The target is a YdhG-like domain-containing protein from Bacteroidota.

Target sequence: MSEAAVTAYFAQLDHPLKDAAEQLRDFILSANPLISEQIKWNSPAFYFTGEVKNADPKAYKGDLVVFHLRRKDEVLLIFPNGAQINDPTGLLGGKFTDTRKSISFTSLEQVIANEEALSTVMNLLVEWVEADN

Starting antibody Fv, with heavy (HC) and light (LC) chains each numbered sequentially: VH: EVQLVESGGGLVQPGGSLRLSCEASEITISKYLMNWVRQAPGKGLEWVSIIFLDGNINYADSVKGRFTISRDNSKNTMYLQMNSLRAEDTAVYYCARLRGGQELDFWGQGTLVTVSS VL: QSVLTQPPSVSAAPGQKVTISCSGSSSNIRRPYISWYQQLPGTAPKLLIYDNNKRASGIPDRFSGSKSGTSATLGITGLQTGDEADYYCGTWRGRRRDVVFGGGTKLTVL

Folding the sequences together gives this model.
């Protein structure tokens, strides 16, 4: 079960911002019931559970957000298609030459303060995936 | 208009089994997050189970290991197989659709399950 | 033992207004998506309010919802005898992958 794999990942995680990462997991799953979790790219990843029709596999349209936990001073969220939505929150950032966007969190307090904004981003991504079908 | 019609309820002894059906019309059931919700007589609503779009499943702790949700897309029907029934399983069982905005927007009329000696 | 707490009953006269509260822990009620359901006697529940404050199709504007902090509120103005029902709040729990309901509030219109 994909939930068990993600739970095991977090149980073994040695990261100074582990509590922030776990809070992000909860917020992302709570944003929309159509979002589920798995381990992909050796990291927690969150995907659209519905059918993704006419999708170029190289576009990763069903992959909503992926954790990037390599650096110890941040929890980085990578959004493979973040550039495809009009983000009213201002959270999506990063310098990319393709459709990716990112959000860097450096504290649990920052994560908590941005719960509603993150939920808005996740729901816009779900709407974008659904509209392309 | 969307309709969800439950069937298969009835009187059963403790330890027995029943299979509930929820037949949908005007929607393709596999495109939606379908749930079972129950209500014991005089009590509140209790969520029972969900089947996700990708076929993943979750259950309330009170029914885990005894109940099995399933879906037959060719019949546009969701099922709840209830085994090892107990008196506390006595309830009206509803099927309901959960939308992405986290709302149960359509409910069936329910089917009564009575577990009694 | 409900994760979402509602008063067991409220009452008011026809034409008046009433509010019904729904309170939970910070992690449960901070979500932007609280829904409200009406259950008339002997019938299935019906969606009234979703996404905290949006009315379902066909629901009159005398029904309203709001959320403040860890508390959500259903407001009903211009009470009618037909509003006498049980009212439930509900929400999706992402980590648990389930729906949770409040214990319900019986509205009596005197």
């Amino acid at each position: 079960m994909s939930e068990a794999a993600v739970t095991a990942y977090f149980a073994q995680l040695d990261h100074p911002l582990k509590d922030a990462a776990e809070q992000l997991r909860d917020f992302i799953l709570s944003a929309n019931p159509l979002i589920s979790e798995q381990i992909k790219w050796n990291s927690p990843a969150f995907y659209f559970t519905g059918e993704v029709k006419n999708a170029d596999p190289k576009a990763y349209k069903g992959d909503l957000v992926v954790f990037h936990l390599r650096r110890k001073d941040e929890v980085l969220l990578i959004f493979p298609n973040g550039a495809q939505i009009n983000d009213p929150t201002g959270l999506l950032g990063g310098k990319f030459t393709d459709t990716r966007k990112s959000i860097s969190f450096t504290s649990l307090e920052q994560v908590i303060a941005n719960e509603e904004a993150l939920s808005t981003v996740m729901n816009l991504l779900v709407e974008w995936v659904e509209a392309d079908n | 208009e969307v309709q969800l019609v439950e069937s298969g309820g009835g009187l059963v002894q403790p330890g027995g089994s029943l299979r509930l059906s929820c037949e949908a019309s005007e929607i393709t059931i596999s495109k939606y997050l379908m749930n079972w919700v129950r209500q014991a007589p005089g009590k509140g609503l209790e969520w029972v189970s969900i089947i996700f779009l990708d076929g993943n499943i979750n259950y309330a702790d009170s029914v885990k290991g005894r109940f099995t949700i399933s879906r037959d897309n060719s019949k546009n029907t969701m099922y709840l197989q209830m085994n090892s029934l107990r008196a506390e399983d006595t309830a009206v069982y509803y099927c309901a659709r959960l939308r992405g905005g986290q709302e149960l927007d359509f409910w069936g009329q329910g089917t009564l399950v009575t577990v009694s000696s | 033992q409900s994760v979402l707490t509602q008063p067991p009953s409220v009452s008011a006269a026809p034409g008046q207004k009433v509010t019904i509260s729904c309170s939970g822990s910070s992690s449960n009620i901070r979500r932007p998506y609280i829904s409200w359901y009406q259950q008339l006697p002997g019938t299935a529940p019906k969606l009234l309010i979703y996404d905290n404050n949006k009315r379902a199709s066909g629901i009159p504007d005398r029904f309203s919802g709001s959320k403040s902090g860890t508390s959500a509120t259903l407001g009903i103005t211009g009470l009618q005898t037909g509003d006498e029902a049980d009212y439930y709040c509900g929400t999706w729990r992402g980590r648990r992958r389930d729906v949770v309901f409040g214990g319900g509030t019986k509205l009596t219109v005197l």

All structures and binding effects described here are computed, not measured.

The first variant is LC Pro32Asn/Gly94Gln. In the starting design, LC Pro32 has no stable contact with the target, while the backbone of LC Gly94, in CDR-L3, hydrogen-bonds to target Ser30. Predicted affinity decreases sharply, and the model cannot place the antibody reliably. Proline restricts a backbone and glycine permits unusual turns, so either mutation may disturb the shape of its loop.

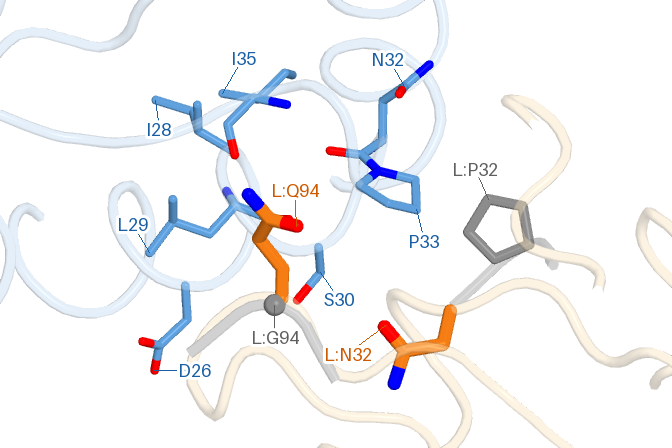
LC Pro32Asn/Gly94Gln is overlaid on the earlier pose near target Leu29, Ser30 and Pro33, with old side chains gray, new ones orange and target residues blue. These views use one predicted model apiece and draw its polar contacts as dashes; the text counts only contacts that most of the models share.

HC Phe52Leu/Leu98Ala shrinks two side chains near target Pro33, which HC Phe52 grazes and HC Leu98 rests against. By the model, this variant is much less likely to bind than the starting design. No dependable binding geometry emerges. Alanine probably leaves a gap beside the nonpolar proline ring, although losing the phenylalanine may also matter.

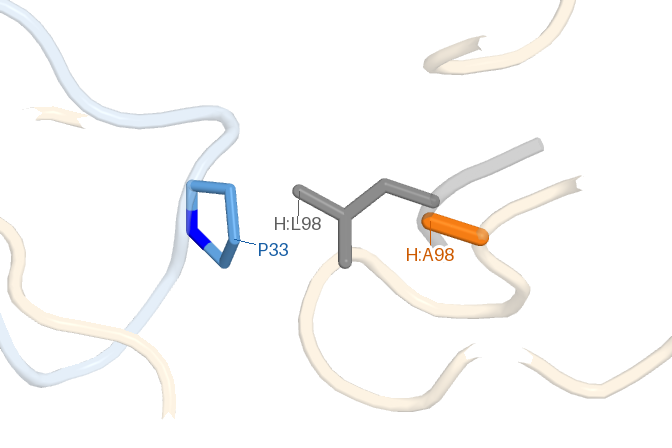
HC Leu98Ala is shown with target Pro33.

In HC Leu98Ile/LC Tyr33Ser, the same leucine is replaced along with a CDR-L1 tyrosine that lightly contacts target Ala31, Ser119 and Asn123. Computed binding goes down relative to the start. HC Ile98 only brushes target Pro33, LC Ser33 makes no lasting contact, and the salt bridge from LC Arg30 to target Glu115 is lost. Looser packing at either mutated site could explain the decline.

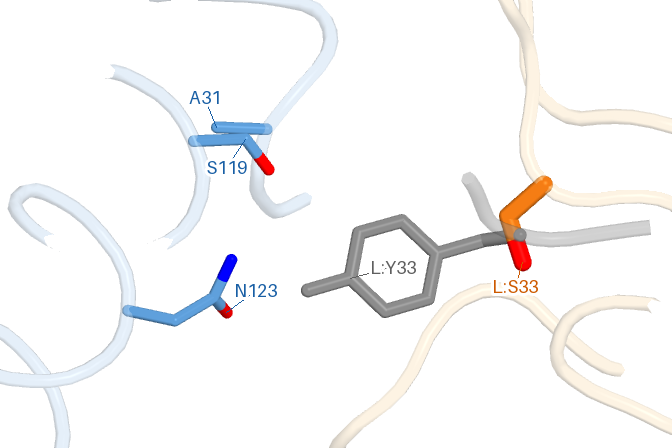
LC Tyr33Ser is shown with target Ala31, Ser119 and Asn123.

HC Gln102Arg/LC Gly94Tyr alters two neighbors of target Ser30. HC Gln102, in CDR-H3, hydrogen-bonds to the target backbone at Ser30 and Ala31 and lies against Pro33, while LC Gly94 bonds to Ser30 through its own backbone. The result is a large decrease in predicted affinity, with no reliable placement. Arginine may be unable to reproduce the amide's hydrogen bonds, and tyrosine may not fit where glycine sits.

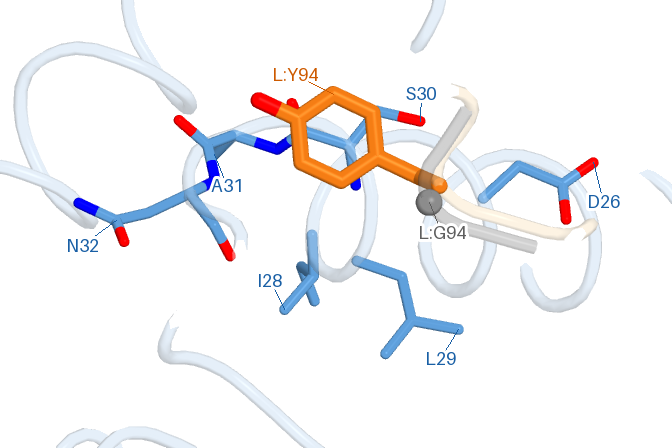
LC Gly94Tyr is overlaid on the earlier pose near target Asp26, Leu29, Ser30 and Ala31.

HC Asp54Glu/Arg99Lys preserves both charges. HC Asp54, in CDR-H2, hydrogen-bonds to target Tyr47, and HC Arg99 has marginal contact with target Pro33. Computed binding falls far below that of the start, and the bound arrangement becomes uncertain. The extra methylene of glutamate may misalign the carboxylate, or the arginine may support CDR-H3 in a way lysine cannot.

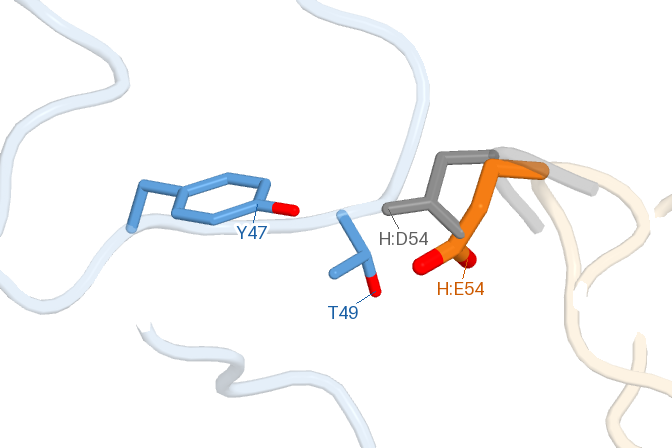
HC Asp54Glu is shown with target Tyr47 and Thr49.

LC Arg30Tyr/Gly94Ile replaces a CDR-L1 arginine that lies against target Phe27 and pairs with Glu115, together with the glycine bonded to target Ser30. The model rates the variant much less likely to bind and finds no convincing complex. Tyrosine gives up the positive charge, and β-branched isoleucine may strain a turn suited to glycine. Their effects cannot be separated.

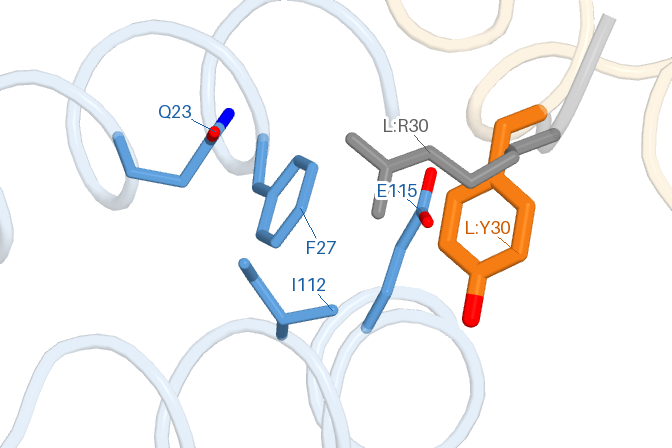
LC Arg30Tyr is overlaid on the earlier pose near target Gln23, Phe27, Ile112 and Glu115.

HC Leu53Glu/Leu98Ile changes two packing residues. HC Leu53, in CDR-H2, covers target Leu34, Thr49 and Gly50, and HC Leu98 meets target Pro33. Predicted affinity decreases steeply, leaving no trustworthy pose. The earlier variant carrying HC Leu98Ile still docks, which suggests a penalty for pressing a charged glutamate against this uncharged patch, though that mutation is not tested alone.

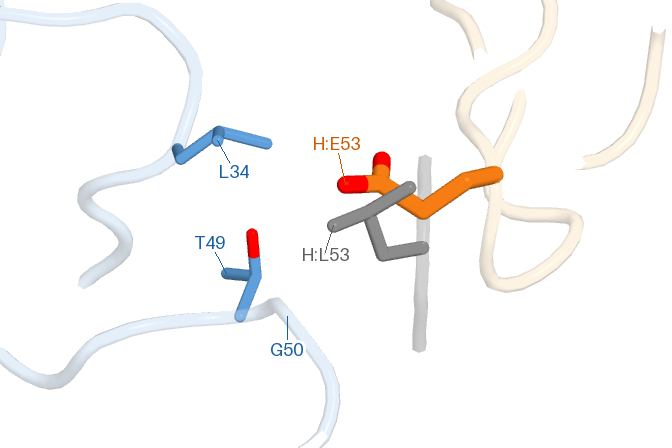
HC Leu53Glu is shown with target Leu34, Thr49 and Gly50.

HC Leu53Arg/LC Gly94Tyr again replaces the leucine over target Leu34, Thr49 and Gly50, this time with the glycine beside target Ser30. Computed binding goes down heavily, so the starting sequence remains the best design so far. New contacts cannot be assigned with confidence. The patch may tolerate neither sign of charge, but the bulky LC tyrosine is also a plausible cause.

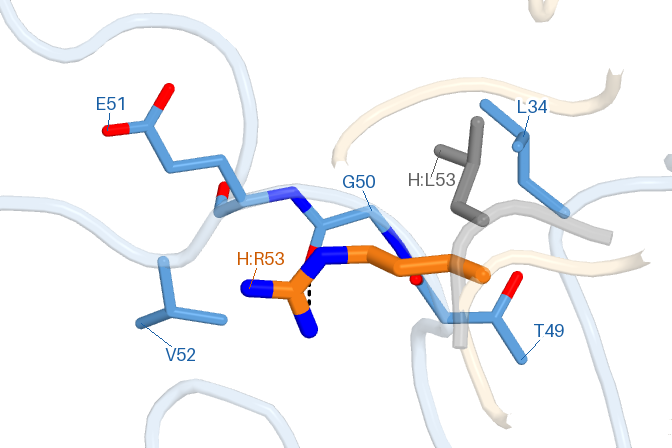
HC Leu53Arg is shown with target Leu34, Thr49, Gly50 and Glu51.

HC Leu33Ile/LC Ile29Gly changes the first CDR of each chain. HC Leu33 sits against target Pro33 and Leu34, whereas LC Ile29 has no persistent target contact. Predicted affinity increases, and both mutations are carried forward. HC Ile33 retains the leucine's packing partners, and LC Gly29 skims target Gln23 and Phe27. Next to it, LC Arg30 gains a hydrogen bond to target Ser30 and loses its salt bridge to Glu115, so that bridge appears dispensable. Isoleucine may fit the hydrophobic surface more closely, or glycine may let CDR-L1 settle differently.

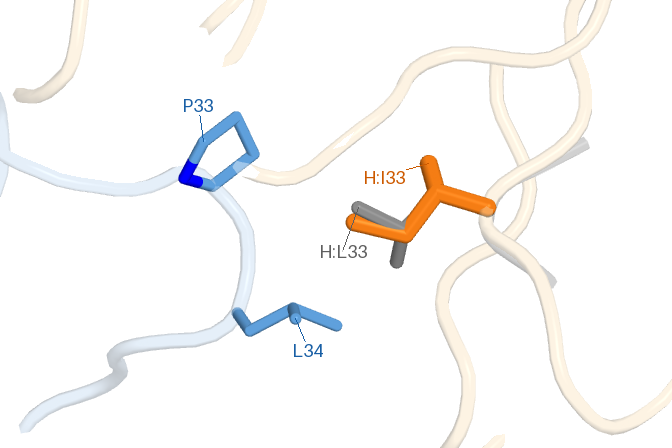
HC Leu33Ile is shown with target Pro33 and Leu34.

On this new background, HC Ile33Val/Asp54Ser shortens the isoleucine on target Pro33 and Leu34 and the aspartate, which here rests on target Thr49. Compared with the best design so far, computed binding goes down markedly. HC Val33 reaches only Leu34, HC Ser54 loses steady contact, and the antibody shifts. HC Gln102 exchanges its bond to the target Ser30 backbone for one to Asn123, while LC Arg30 and LC Tyr33 settle against target Glu115 and Asn123, respectively. The smaller side chains probably anchor the heavy chain less well.

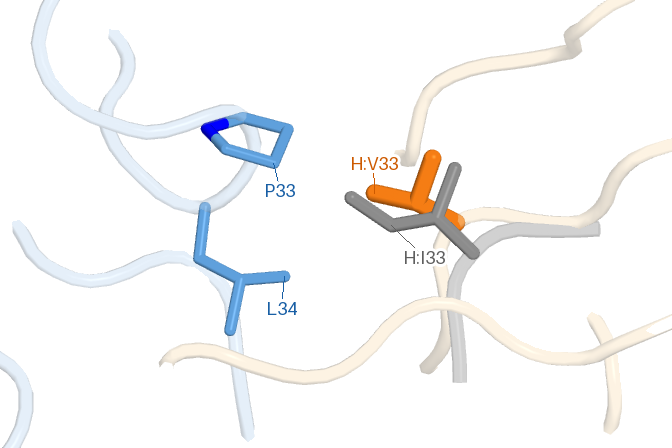
HC Ile33Val is shown with target Pro33 and Leu34.

HC Ile33Arg/LC Arg31Tyr replaces the same isoleucine and a CDR-L1 arginine in faint contact with target Glu115 and Glu116. By the model, binding is far less likely, and no well-defined complex forms. A long, charged side chain is probably a poor match for target Pro33 and Leu34, and removing a positive charge near two glutamates may add to the cost.

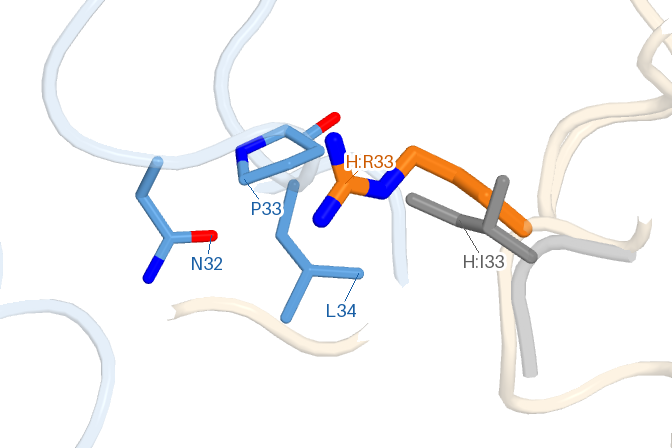
HC Ile33Arg is overlaid on the earlier pose near target Asn32, Pro33 and Leu34.

HC Leu53Pro/Gly101Thr changes the leucine covering target Leu34, Thr49 and Gly50 and a CDR-H3 glycine without stable target contact. Computed binding goes up, and the variant becomes the best design so far. HC Pro53 covers the same patch, and HC Thr101 does not steadily engage the target. HC Asp54 gains a backbone-to-backbone hydrogen bond with target Thr49, and LC Arg97 gains a bond to the backbone of target Ile35. Proline may hold CDR-H2 in a favorable shape while keeping the contact nonpolar, although an indirect contribution from the threonine remains possible.

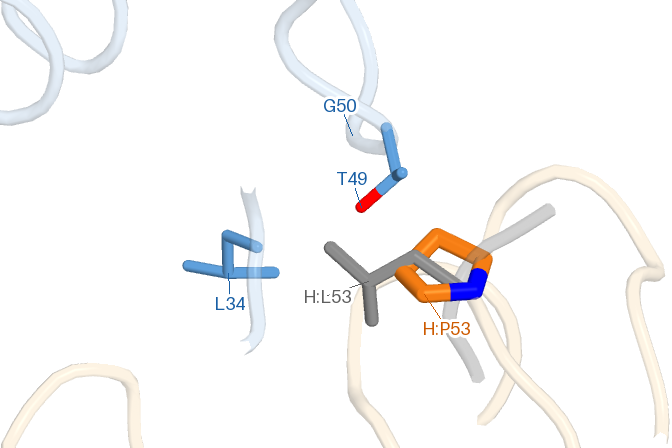
HC Leu53Pro is shown with target Leu34, Thr49 and Gly50.

In HC Lys31Arg/Asp54Ser, the original lysine lies near the like charge of target Lys53. The aspartate hydrogen-bonds to target Tyr47 and meets Thr49 through both packing and a backbone bond. Predicted affinity decreases greatly. HC Arg31 just reaches target Glu51, and HC Ser54 keeps the Thr49 contacts but not the Tyr47 bond. HC Pro53 also stops packing against target Thr49, while LC Arg31 gains packing and a salt bridge with target Glu115. Both variants containing HC Ser54 fare poorly, suggesting that serine cannot stand in for the carboxylate, though neither isolates it.

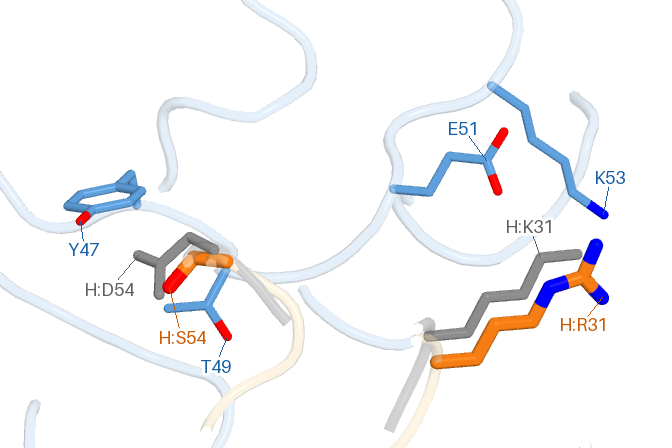
HC Lys31Arg/Asp54Ser is shown with target Tyr47, Thr49, Glu51 and Lys53.

HC Gln102Phe/LC Trp92Ile replaces two residues that lie against target Pro33, the glutamine also bonding to the target backbone at Ser30 and Ala31. The variant is much less likely to bind, according to the model. HC Phe102 contacts target Ser30, Asn32 and Pro33, but its ring cannot make those hydrogen bonds, and LC Ile92 has no consistent contact. The added nonpolar packing apparently does not offset the combined loss of the amide and the broad indole ring.

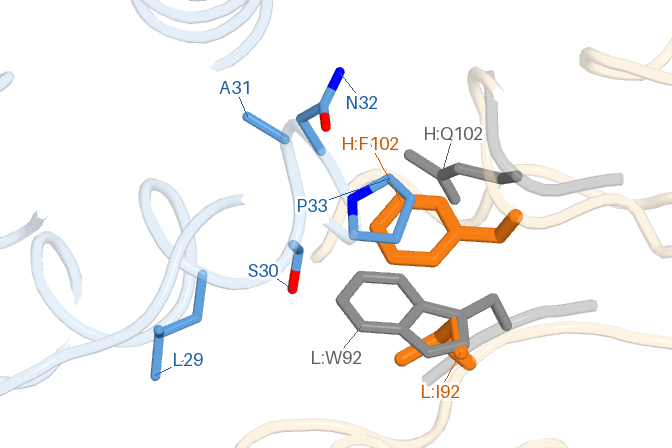
HC Gln102Phe/LC Trp92Ile is shown with target Leu29 through Pro33.

LC Tyr33Met/Arg97Val exchanges a tyrosine that grazes target Ser119 and the CDR-L3 arginine bonded to the backbone of target Ile35. Computed binding drops a long way, and the antibody has no reliable position. Valine has neither the reach nor the side-chain donor for that bond, which is a plausible cause, but the tyrosine may also support the surrounding loops.

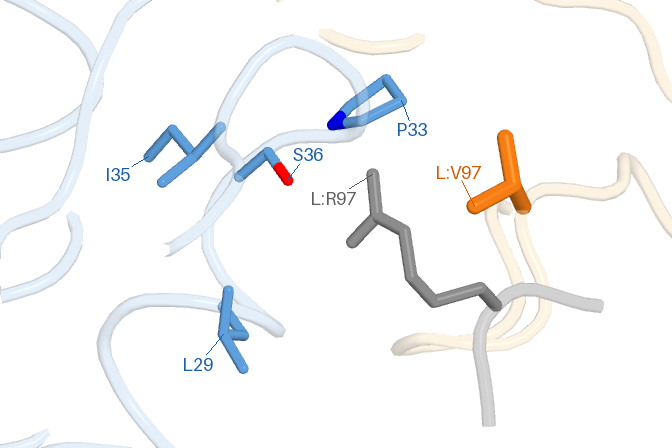
LC Arg97Val is shown with target Leu29, Pro33, Ile35 and Ser36.

HC Asp54Met/LC Arg97Glu replaces the aspartate that engages target Tyr47 and Thr49 and the arginine that reaches target Ile35. Predicted affinity decreases strongly against the best design so far, and the model settles on no clear pose. Methionine is a poor hydrogen-bond acceptor and glutamate cannot donate to a backbone carbonyl, so both side-chain bonds are probably lost.

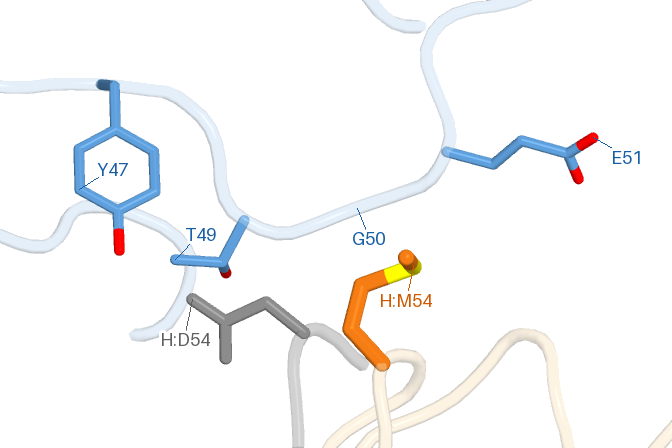
HC Asp54Met is shown with target Tyr47, Thr49, Gly50 and Glu51.

The best design overall carries HC Leu33Ile/Leu53Pro/Gly101Thr and LC Ile29Gly. Its predicted affinity is far higher than that of the start, and its interface is modelled with confidence.

Final sequence: VH: EVQLVESGGGLVQPGGSLRLSCEASEITISKYIMNWVRQAPGKGLEWVSIIFPDGNINYADSVKGRFTISRDNSKNTMYLQMNSLRAEDTAVYYCARLRGTQELDFWGQGTLVTVSS VL: QSVLTQPPSVSAAPGQKVTISCSGSSSNGRRPYISWYQQLPGTAPKLLIYDNNKRASGIPDRFSGSKSGTSATLGITGLQTGDEADYYCGTWRGRRRDVVFGGGTKLTVL

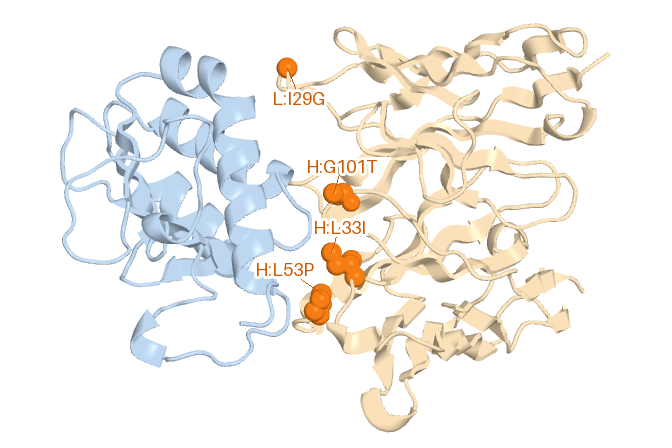
The whole final complex is shown with the target pale blue, the binder pale orange and the side chains that differ from the start as orange spheres.

The predictions favor a binder that surrounds target Pro33 and Leu34 with well-fitted nonpolar side chains: isoleucine at HC 33, leucine at HC 98, tryptophan at LC 92 and proline at HC 53, which also covers target Thr49 and Gly50. Around this core they favor hydrogen bonds, from HC Gln102 to the target backbone at Ser30 and Ala31, HC Asp54 to target Tyr47 and Thr49, the HC Gly100 backbone to target Asn32, and LC Arg97 to the target Ile35 backbone. Arginines line the target's helices, with LC Arg30 at Phe27 and Ser30, LC Arg31 paired with Glu116, and LC Arg95 paired with Asp26.

Because the mutations come in pairs, preferences at single positions remain inferences. With that limit, the predictions argue against charge at HC 33 or HC 53, smaller side chains around target Pro33, and replacement of the hydrogen-bonding side chains at HC 54, HC 102 and LC 97. They also favor keeping glycine at LC 94, since every variant with a larger residue there has much lower computed binding.